Biochemist: The target is a flavodoxin-like fold domain-containing protein from Bacillota.

Target sequence: MAGILILNGSPRAPRSNSKRYAALFMNRCKAQCEYQNITRTNHAELCEKMNKVSDVLLVFPLYADGLPVTLLEFLKTLETCPLERKPVISVLINCGFFEHHQNDIAVRMVELFCRQNGYRFGSVLKIASGEAILDTPFCGLVKRKLGQLAAAIVQGKARVLHVSMPLTRGMFVRASTRYWVSYGKKNGVSREQMAAMEIEGA

Starting minibinder: DIFEERKEFEKEYKEFKIEAFEVALDAIRGKNSGESIEELRKKVIKIFKKYKKKNPAITEKHLKNGIKLLENRIYLLR

This is the structural model for those sequences.
Amino acid sequence: MAGILILNGSPRAPRSNSKRYAALFMNRCKAQCEYQNITRTNHAELCEKMNKVSDVLLVFPLYADGLPVTLLEFLKTLETCPLERKPVISVLINCGFFEHHQNDIAVRMVELFCRQNGYRFGSVLKIASGEAILDTPFCGLVKRKLGQLAAAIVQGKARVLHVSMPLTRGMFVRASTRYWVSYGKKNGVSREQMAAMEIEGA
Amino acid sequence: DIFEERKEFEKEYKEFKIEAFEVALDAIRGKNSGESIEELRKKVIKIFKKYKKKNPAITEKHLKNGIKLLENRIYLLR
């Protein structure tokens, strides 16, 4: 009954930033954790596993500004799973935007799923700049927030946490100029077009 | 200034997404039989046009995302 089932909802789970975030979470969690990728073929197995744990952590990127199809299809299947005991559902989400609030609607979609299906909605960690932040000096901020998420889940608290890169204007301009000019040279895209480009999840 | 342009885009796009998502919530809360999915899509298109005027970096790709938010919400409710 005790324990945390970590479900990776990324469409590219084996090579996803969601997998990296899940690993960092598990390293900072004192409770028993089991990690599983959500696939098209394992929904029944995952439903059975959910019946044996106190908590589920959904780990996924913001995809097309909502839930990845992989996760959405699992949640739809879950509506009909015969669970005797419904675990608390928590969320670990990342997006490519600078502002963590860009994840808010996807988080709300999970919360609404929980309300409609009789699950308690637990804790949330919203990560901005999710394709980059782990490869920067700000990785320590992410690790600290993952530790706080793990503690909140173990303690049965419902916390809303977030982490963004604390970039100054100058740091952003220098970093994005070098990165996007290099990217634009490869793809023939202007600086203005790159400044307006949406960065999708993993 | 790319920094300011990016900040303004994220702000306007977030507001667009909130309004588009609220269309789905309104449809659920008391509109039992009055509006088709196509009528709801038209509302999202109207919202998109408002935000495109405010920030031309909001494009047809973002409209498609807004339509997906509506559809995803409806999908989970059925």
């Amino acid at each position: 009954m005790a324990g945390i089932l970590i479900l990776n909802g990324s469409p590219r789970a084996p090579r996803s930033n969601s997998k990296r975030y899940a690993a960092l979470f598990m390293n900072r969690c004192k409770a028993q954790c089991e990690y599983q990728n959500i696939t098209r073929t394992n929904h029944a197995e995952l439903c059975e596993k959910m019946n044996k744990v106190s908590d589920v952590l959904l780990v996924f990127p913001l995809y097309a500004d909502g839930l990845p199809v992989t996760l959405l299809e699992f949640l739809k299947t879950l509506e009909t799973c015969p669970l005797e005991r419904k675990p608390v559902i928590s969320v670990l989400i990342n997006c490519g935007f600078f502002e963590h609030h860009q994840n808010d609607i996807a988080v709300r979609m999970v919360e609404l799923f929980c309300r409609q299906n009789g699950y308690r909605f637990g804790s949330v960690l919203k990560i901005a700049s999710g394709e980059a932040i782990l490869d920067t000096p700000f990785c320590g901020l992410v690790k600290r927030k993952l530790g706080q998420l793990a503690a909140a889940i173990v303690q049965g608290k419902a916390r809303v946490l977030h982490v963004s890169m604390p970039l100054t204007r100058g740091m952003f301009v220098r970093a994005s100029t070098r990165y996007w000019v290099s990217y634009g040279k490869k793809n023939g895209v202007s600086r203005e077009q790159m400044a307006a480009m949406e960065i999708e999840g993993a | 200034d790319i920094f300011e342009e990016r900040k303004e885009f994220e702000k306007e796009y977030k507001e667009f997404k909130i309004e588009a998502f609220e269309v789905a919530l309104d449809a659920i809360r008391g509109k039992n039989s009055g509006e088709s999915i196509e009528e709801l899509r038209k509302k999202v298109i109207k919202i998109f046009k408002k935000y495109k005027k405010k920030n031309p970096a909001i494009t047809e790709k973002h409209l498609k995302n807004g339509i997906k938010l509506l559809e995803n919400r409806i999908y989970l409710l059925r």

Structural biologist: All structures and outcomes here are computed predictions, not measurements.

Biochemist: What does R6S+F9Y do in the binder's first helix?

Structural biologist: It ranks worse, so the start remains our template, the best design so far. Binder Arg6 originally lies against target Phe98 and Ile199, while binder Phe9 only grazes the surface. Serine may be too short to replace arginine, but the variant cannot be placed reliably, and either change could be responsible.

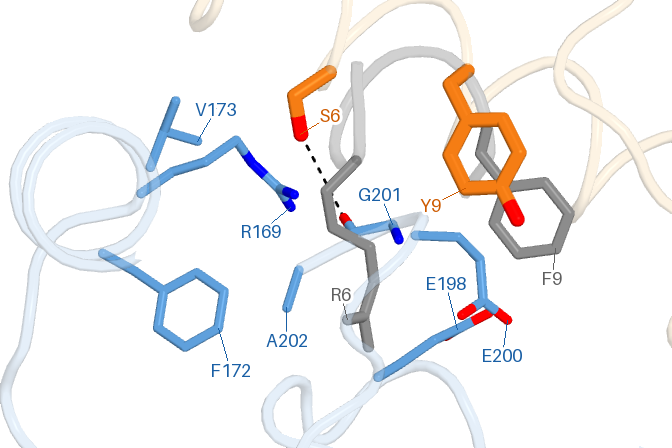
R6S+F9Y, with old side chains gray, new ones orange and target residues, including Arg169, Phe172 and Glu198, blue. Each close-up shows one of several predicted models, with close polar atoms joined by dashes; the discussion ignores those that don't recur across predictions.

Biochemist: And I2S+K14F+L69M?

Structural biologist: Predicted binding is greatly improved, making this the template. Binder Phe14 covers target His101 and Gln102, where lysine met only His101. Binder Ser2 gives up isoleucine's contacts, including target Phe172, and Met69 in the binder's third helix only brushes target Asp65 and Ile105. The ring's broader packing is a plausible cause, though the changes come together.

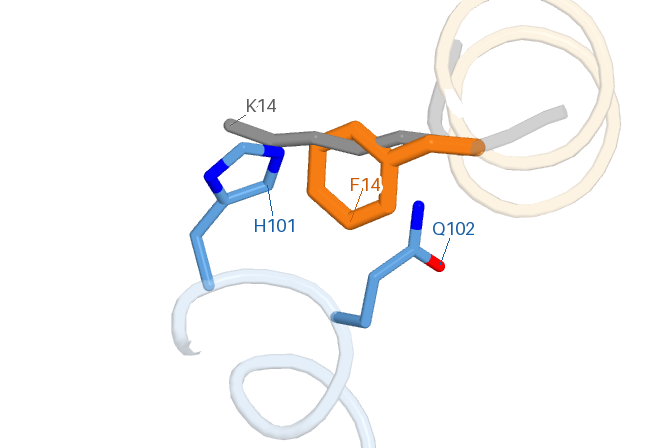
K14F beside target His101 and Gln102.

Biochemist: What about I18W, a turn further along the first helix?

Structural biologist: It ranks better and is carried forward. Both side chains rest on target Ile105, and binder Phe21 loses touch with target Met109, so the contacts don't explain the gain.

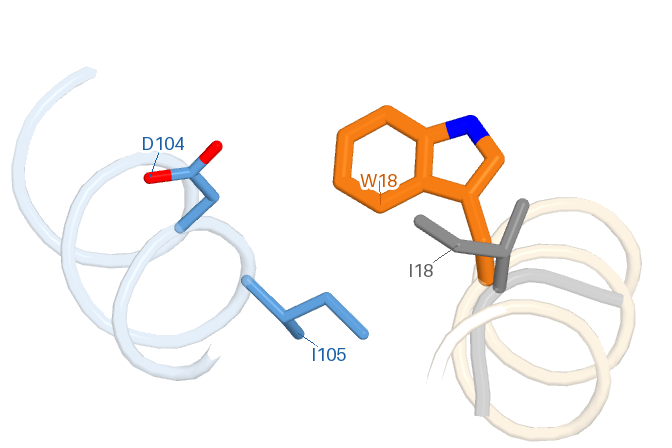
I18W beside target Asp104 and Ile105.

Biochemist: How does F14Q fare?

Structural biologist: It is expected to hurt badly, and phenylalanine stays. In the template, the ring lies across target His101, Gln102 and Asp104; with glutamine, no dependable binding arrangement emerges. Polar as that patch is, it seems to prefer a broad, rigid face to a flexible amide.

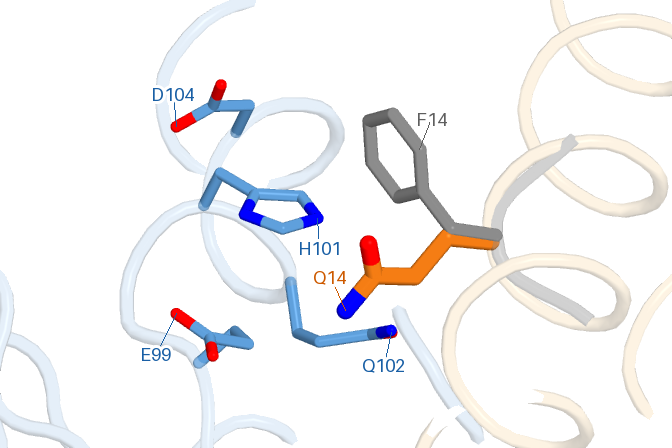
F14Q laid onto the earlier design's pose, near target His101, Gln102 and Asp104.

Biochemist: What happens with M69L+R73T in the third helix?

Structural biologist: The modelled interface improves greatly, giving a new template. Binder Leu69, the starting residue again, meets target Ile105 as methionine did. Binder Thr73 only skims target Met109, which arginine leaned on, while binder Phe21 and Leu76 now reach that methionine and binder Phe14 gains target Ile105. Removing a long, charged side chain may let hydrophobic neighbours close in, but neither change is isolated.

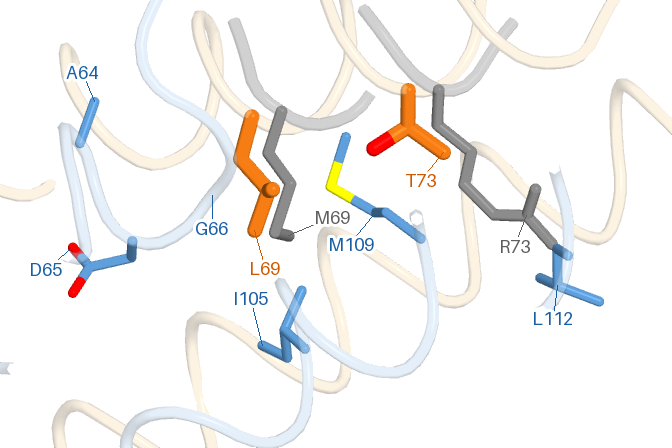
M69L+R73T near target Asp65, Ile105, Met109 and Leu112.

Biochemist: What comes of D1Y+R29Y?

Structural biologist: Predicted binding is essentially unchanged, so the template stands. The binder's first residue loses its salt bridge to target Arg169. Binder Tyr29, unlike the unengaged arginine, lies against target Leu112 and Gln116 and hydrogen-bonds to the latter. The loss and gain may cancel, or both may matter little.

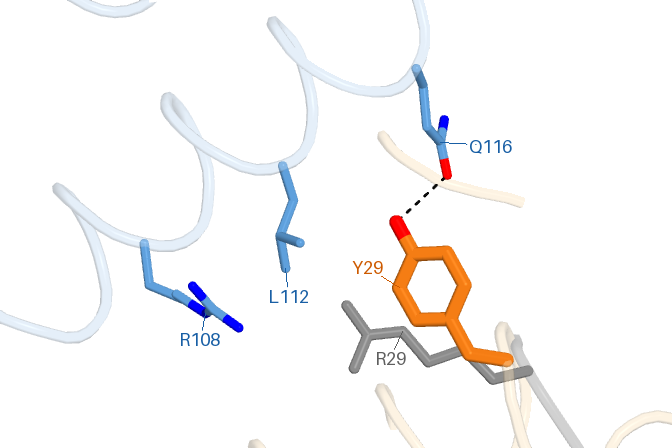
R29Y near target Arg108, Leu112 and Gln116.

Biochemist: And the step with E4N+F21K+L25P?

Structural biologist: It is predicted to destabilize the complex severely and is dropped. Binder Phe21 spans target Ile105, Arg108 and Met109, whereas lysine keeps only Ile105 and brings positive charge near the arginine. Binder Pro25 loses leucine's contact with target Leu112, and proline tends to disrupt helices. Binder Asn4 gives up a salt bridge to target Arg169. Any of these could contribute.

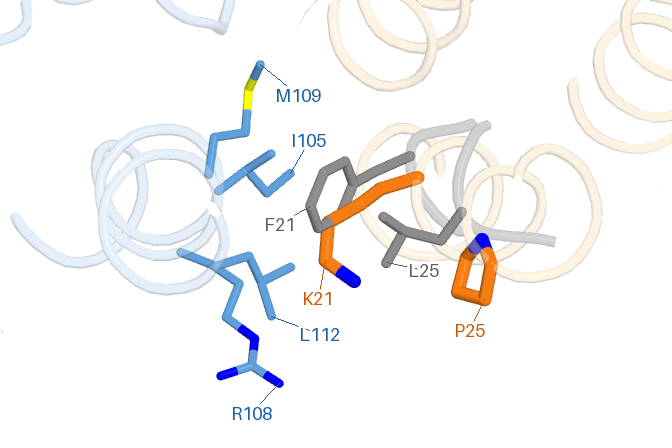
F21K+L25P facing target Ile105, Arg108, Met109 and Leu112.

Biochemist: Where does S2G+E4D+K68Y rank?

Structural biologist: About level with the template, which stays. Binder Asp4 preserves the charge and the salt bridge to target Arg169, and binder position 2 remains marginal. Binder Tyr68 settles against target Ala64, and binder Lys61 pairs with target Glu200, but binder Phe3 leaves target Phe98. The added contacts bring no net benefit.

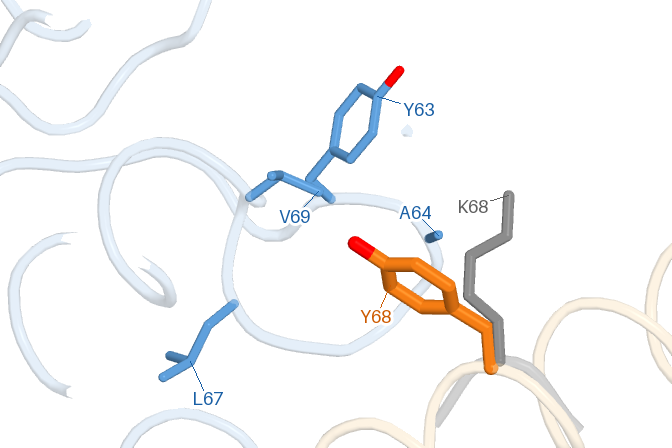
K68Y near target Tyr63, Ala64, Leu67 and Val69.

Biochemist: What does L76G do, near the end of the third helix?

Structural biologist: The modelled interface deteriorates, so leucine is kept. It nestles among target Leu72, Leu75, Met109 and Phe113, a hydrophobic cluster that glycine has no side chain to fill. The binder shifts, and even its distant Phe3 loses target Phe98, Arg169 and Phe172. That suggests the leucine helps seat the whole binder.

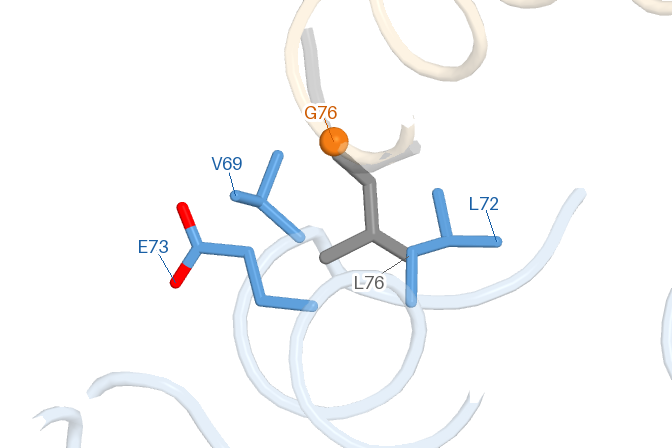
L76G, with the old binder laid onto the new pose, near target Val69, Leu72 and Glu73.

Biochemist: How about R6E+E10T+K68Y?

Structural biologist: Predicted binding is reduced, and the template holds. Binder Arg6 normally lies on target Phe98 and Phe172 and hydrogen-bonds to the backbone of target Gly96. Binder Glu10 covers target Phe97 and Phe98 and bonds to the latter's backbone. The replacements lose these contacts, and the binder moves. Its Tyr68 again meets target Ala64, as in an earlier neutral step, so suspicion falls on the other two changes.

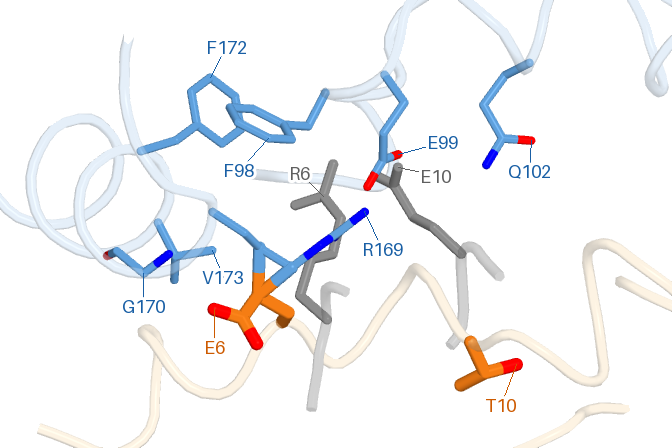
R6E+E10T near target Phe98, Gln102, Arg169 and Phe172.

Biochemist: What is the outcome for F9L+F14Y+F21L?

Structural biologist: This set is expected to hurt and is left behind. Binder Tyr14 keeps target His101 and Gln102 but loses Asp104 and Ile105. Binder Leu21 only grazes the target's Ile105, Arg108 and Met109, while binder position 9 has no lasting contact either way. Both phenylalanines at the interface may fit better than their substitutes, though their shares can't be separated.

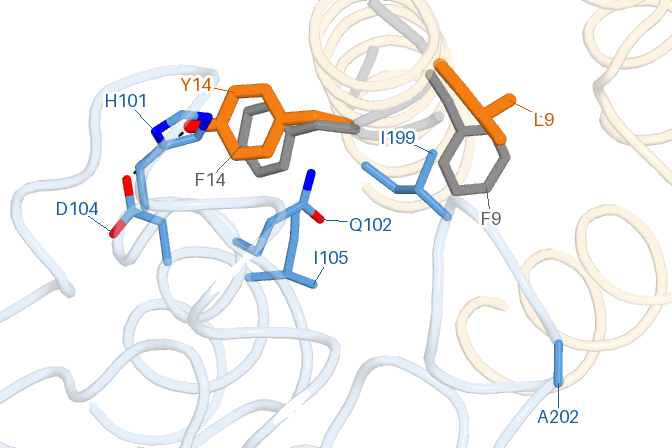
F9L+F14Y with target His101, Gln102, Asp104, Ile105 and Ile199.

Biochemist: And N65R+L69F?

Structural biologist: It ranks worse, so neither is adopted. Binder Asn65 sits against target Ala64, whereas arginine makes only glancing contacts. Binder Phe69 keeps target Ile105 and adds Asp65 and Gly66, but binder Leu76 loses target Met109. Perhaps the extra bulk keeps the third helix from settling.

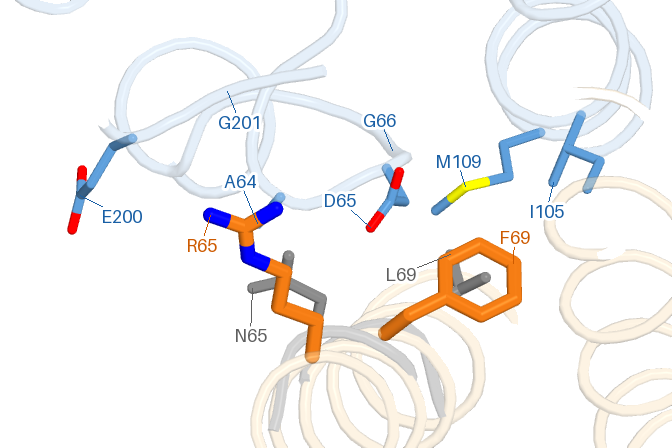
N65R+L69F near target Ala64, Asp65, Gly66 and Ile105.

Biochemist: What follows from W18E+E60K+H62N?

Structural biologist: The modelled interface is about as good as before, and the template is retained. Binder Trp18 lies on target Asp104 and Ile105, while glutamate scarcely reaches Ile105. Binder Asn65 gains a hydrogen bond to target Asp65. Binder positions 60 and 62 make no consistent contact before or after.

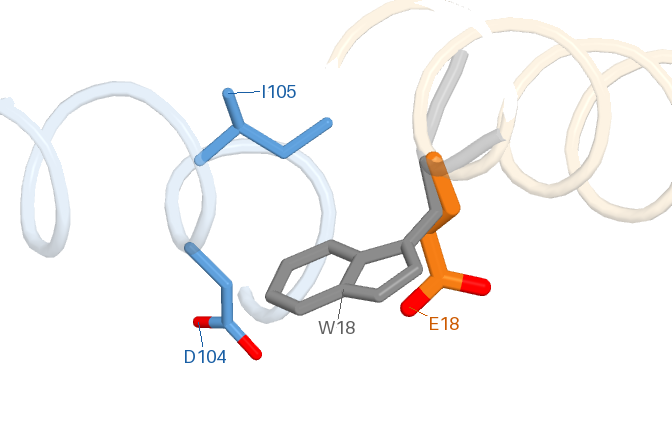
W18E beside target Asp104 and Ile105.

Biochemist: What about W18E alone?

Structural biologist: Again predicted binding is about unchanged, with the same lost packing and added hydrogen bond. Tryptophan stays, but despite its earlier advantage over isoleucine, its large ring appears dispensable in this template.

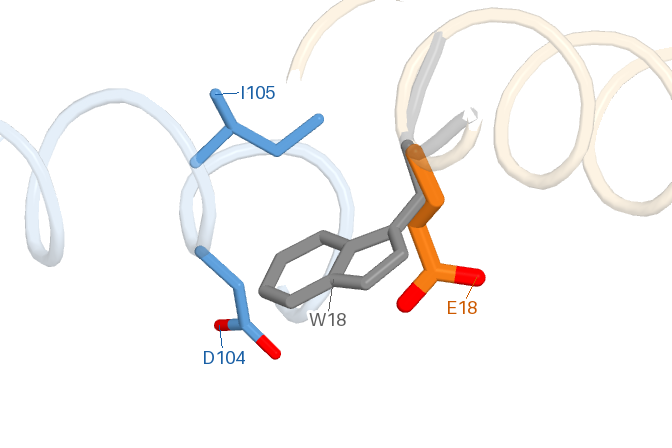
W18E as a single change, near target Asp104 and Ile105.

Biochemist: How does E10Q compare?

Structural biologist: It ranks about the same and isn't taken up. Glutamine reproduces glutamate's packing against target Phe97 and Phe98 and its hydrogen bond to the Phe98 backbone. Shape and hydrogen bonding therefore seem to count for more here than charge.

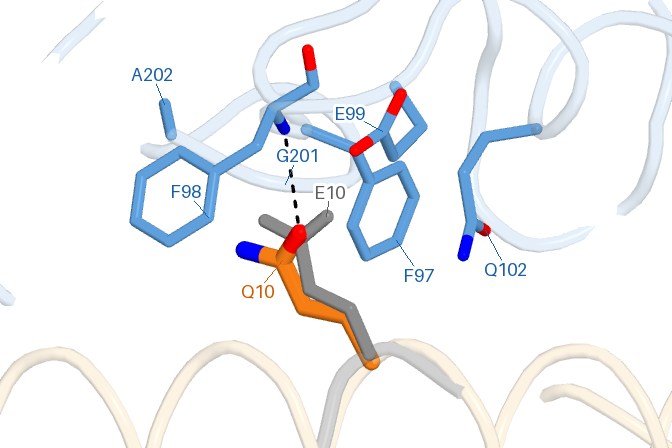
E10Q near target Phe97, Phe98, Glu99 and Gln102.

Biochemist: And F9I?

Structural biologist: It is expected neither to help nor to hurt, so phenylalanine remains. Neither residue engages the target steadily, which probably explains the tolerance, although binder Glu10 loses its packing against target Phe98.

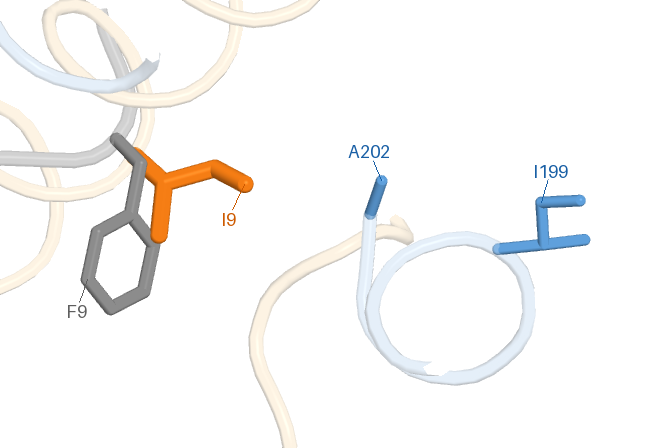
F9I with target Ile199 and Ala202.

Biochemist: Which design ranks best overall?

Structural biologist: The one carrying I2S+K14F+I18W+R73T. It ranks far better than the start, and its interface is predicted with confidence.

Its sequence: DSFEERKEFEKEYFEFKWEAFEVALDAIRGKNSGESIEELRKKVIKIFKKYKKKNPAITEKHLKNGIKLLENTIYLLR

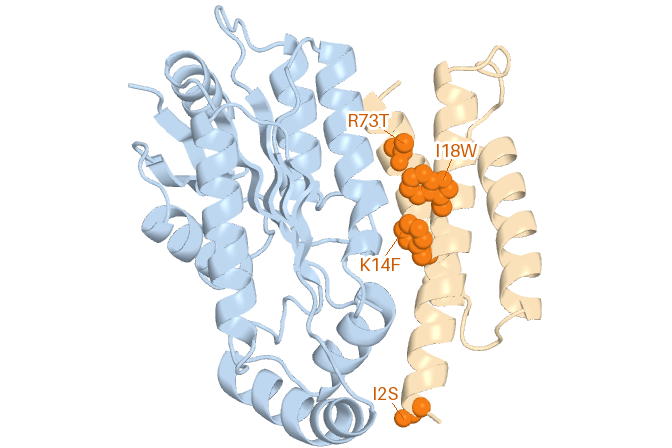
The whole final complex, with the target pale blue, the binder pale orange and side chains that differ from the start as orange spheres.

Biochemist: So what does this target want from a binder?

Structural biologist: The predictions favor hydrophobic packing along the target helix running from His101 to Gln116. Single changes give the clearest support to binder Phe14, a flat ring over target His101 to Ile105, and binder Leu76, which fills the cluster around target Met109 and Phe113. Combined changes point to binder Phe21, Leu25 and Leu69, with a compact threonine at 73.

Against the target's Gly96 to Phe98 loop, they favor long side chains that both pack and hydrogen-bond to the backbone: arginine at binder position 6, and glutamate or glutamine at 10. Acidic residues at binder positions 1 and 4 pair with target Arg169, though their value is less certain, and binder positions 9 and 18 allow some variety.

In the binder, the predictions argue against glutamine at 14 and glycine at 76 and, more tentatively, against shorter side chains at 6 and 10, losing the ring at 21, proline at 25, and extra bulk at 65 and 69.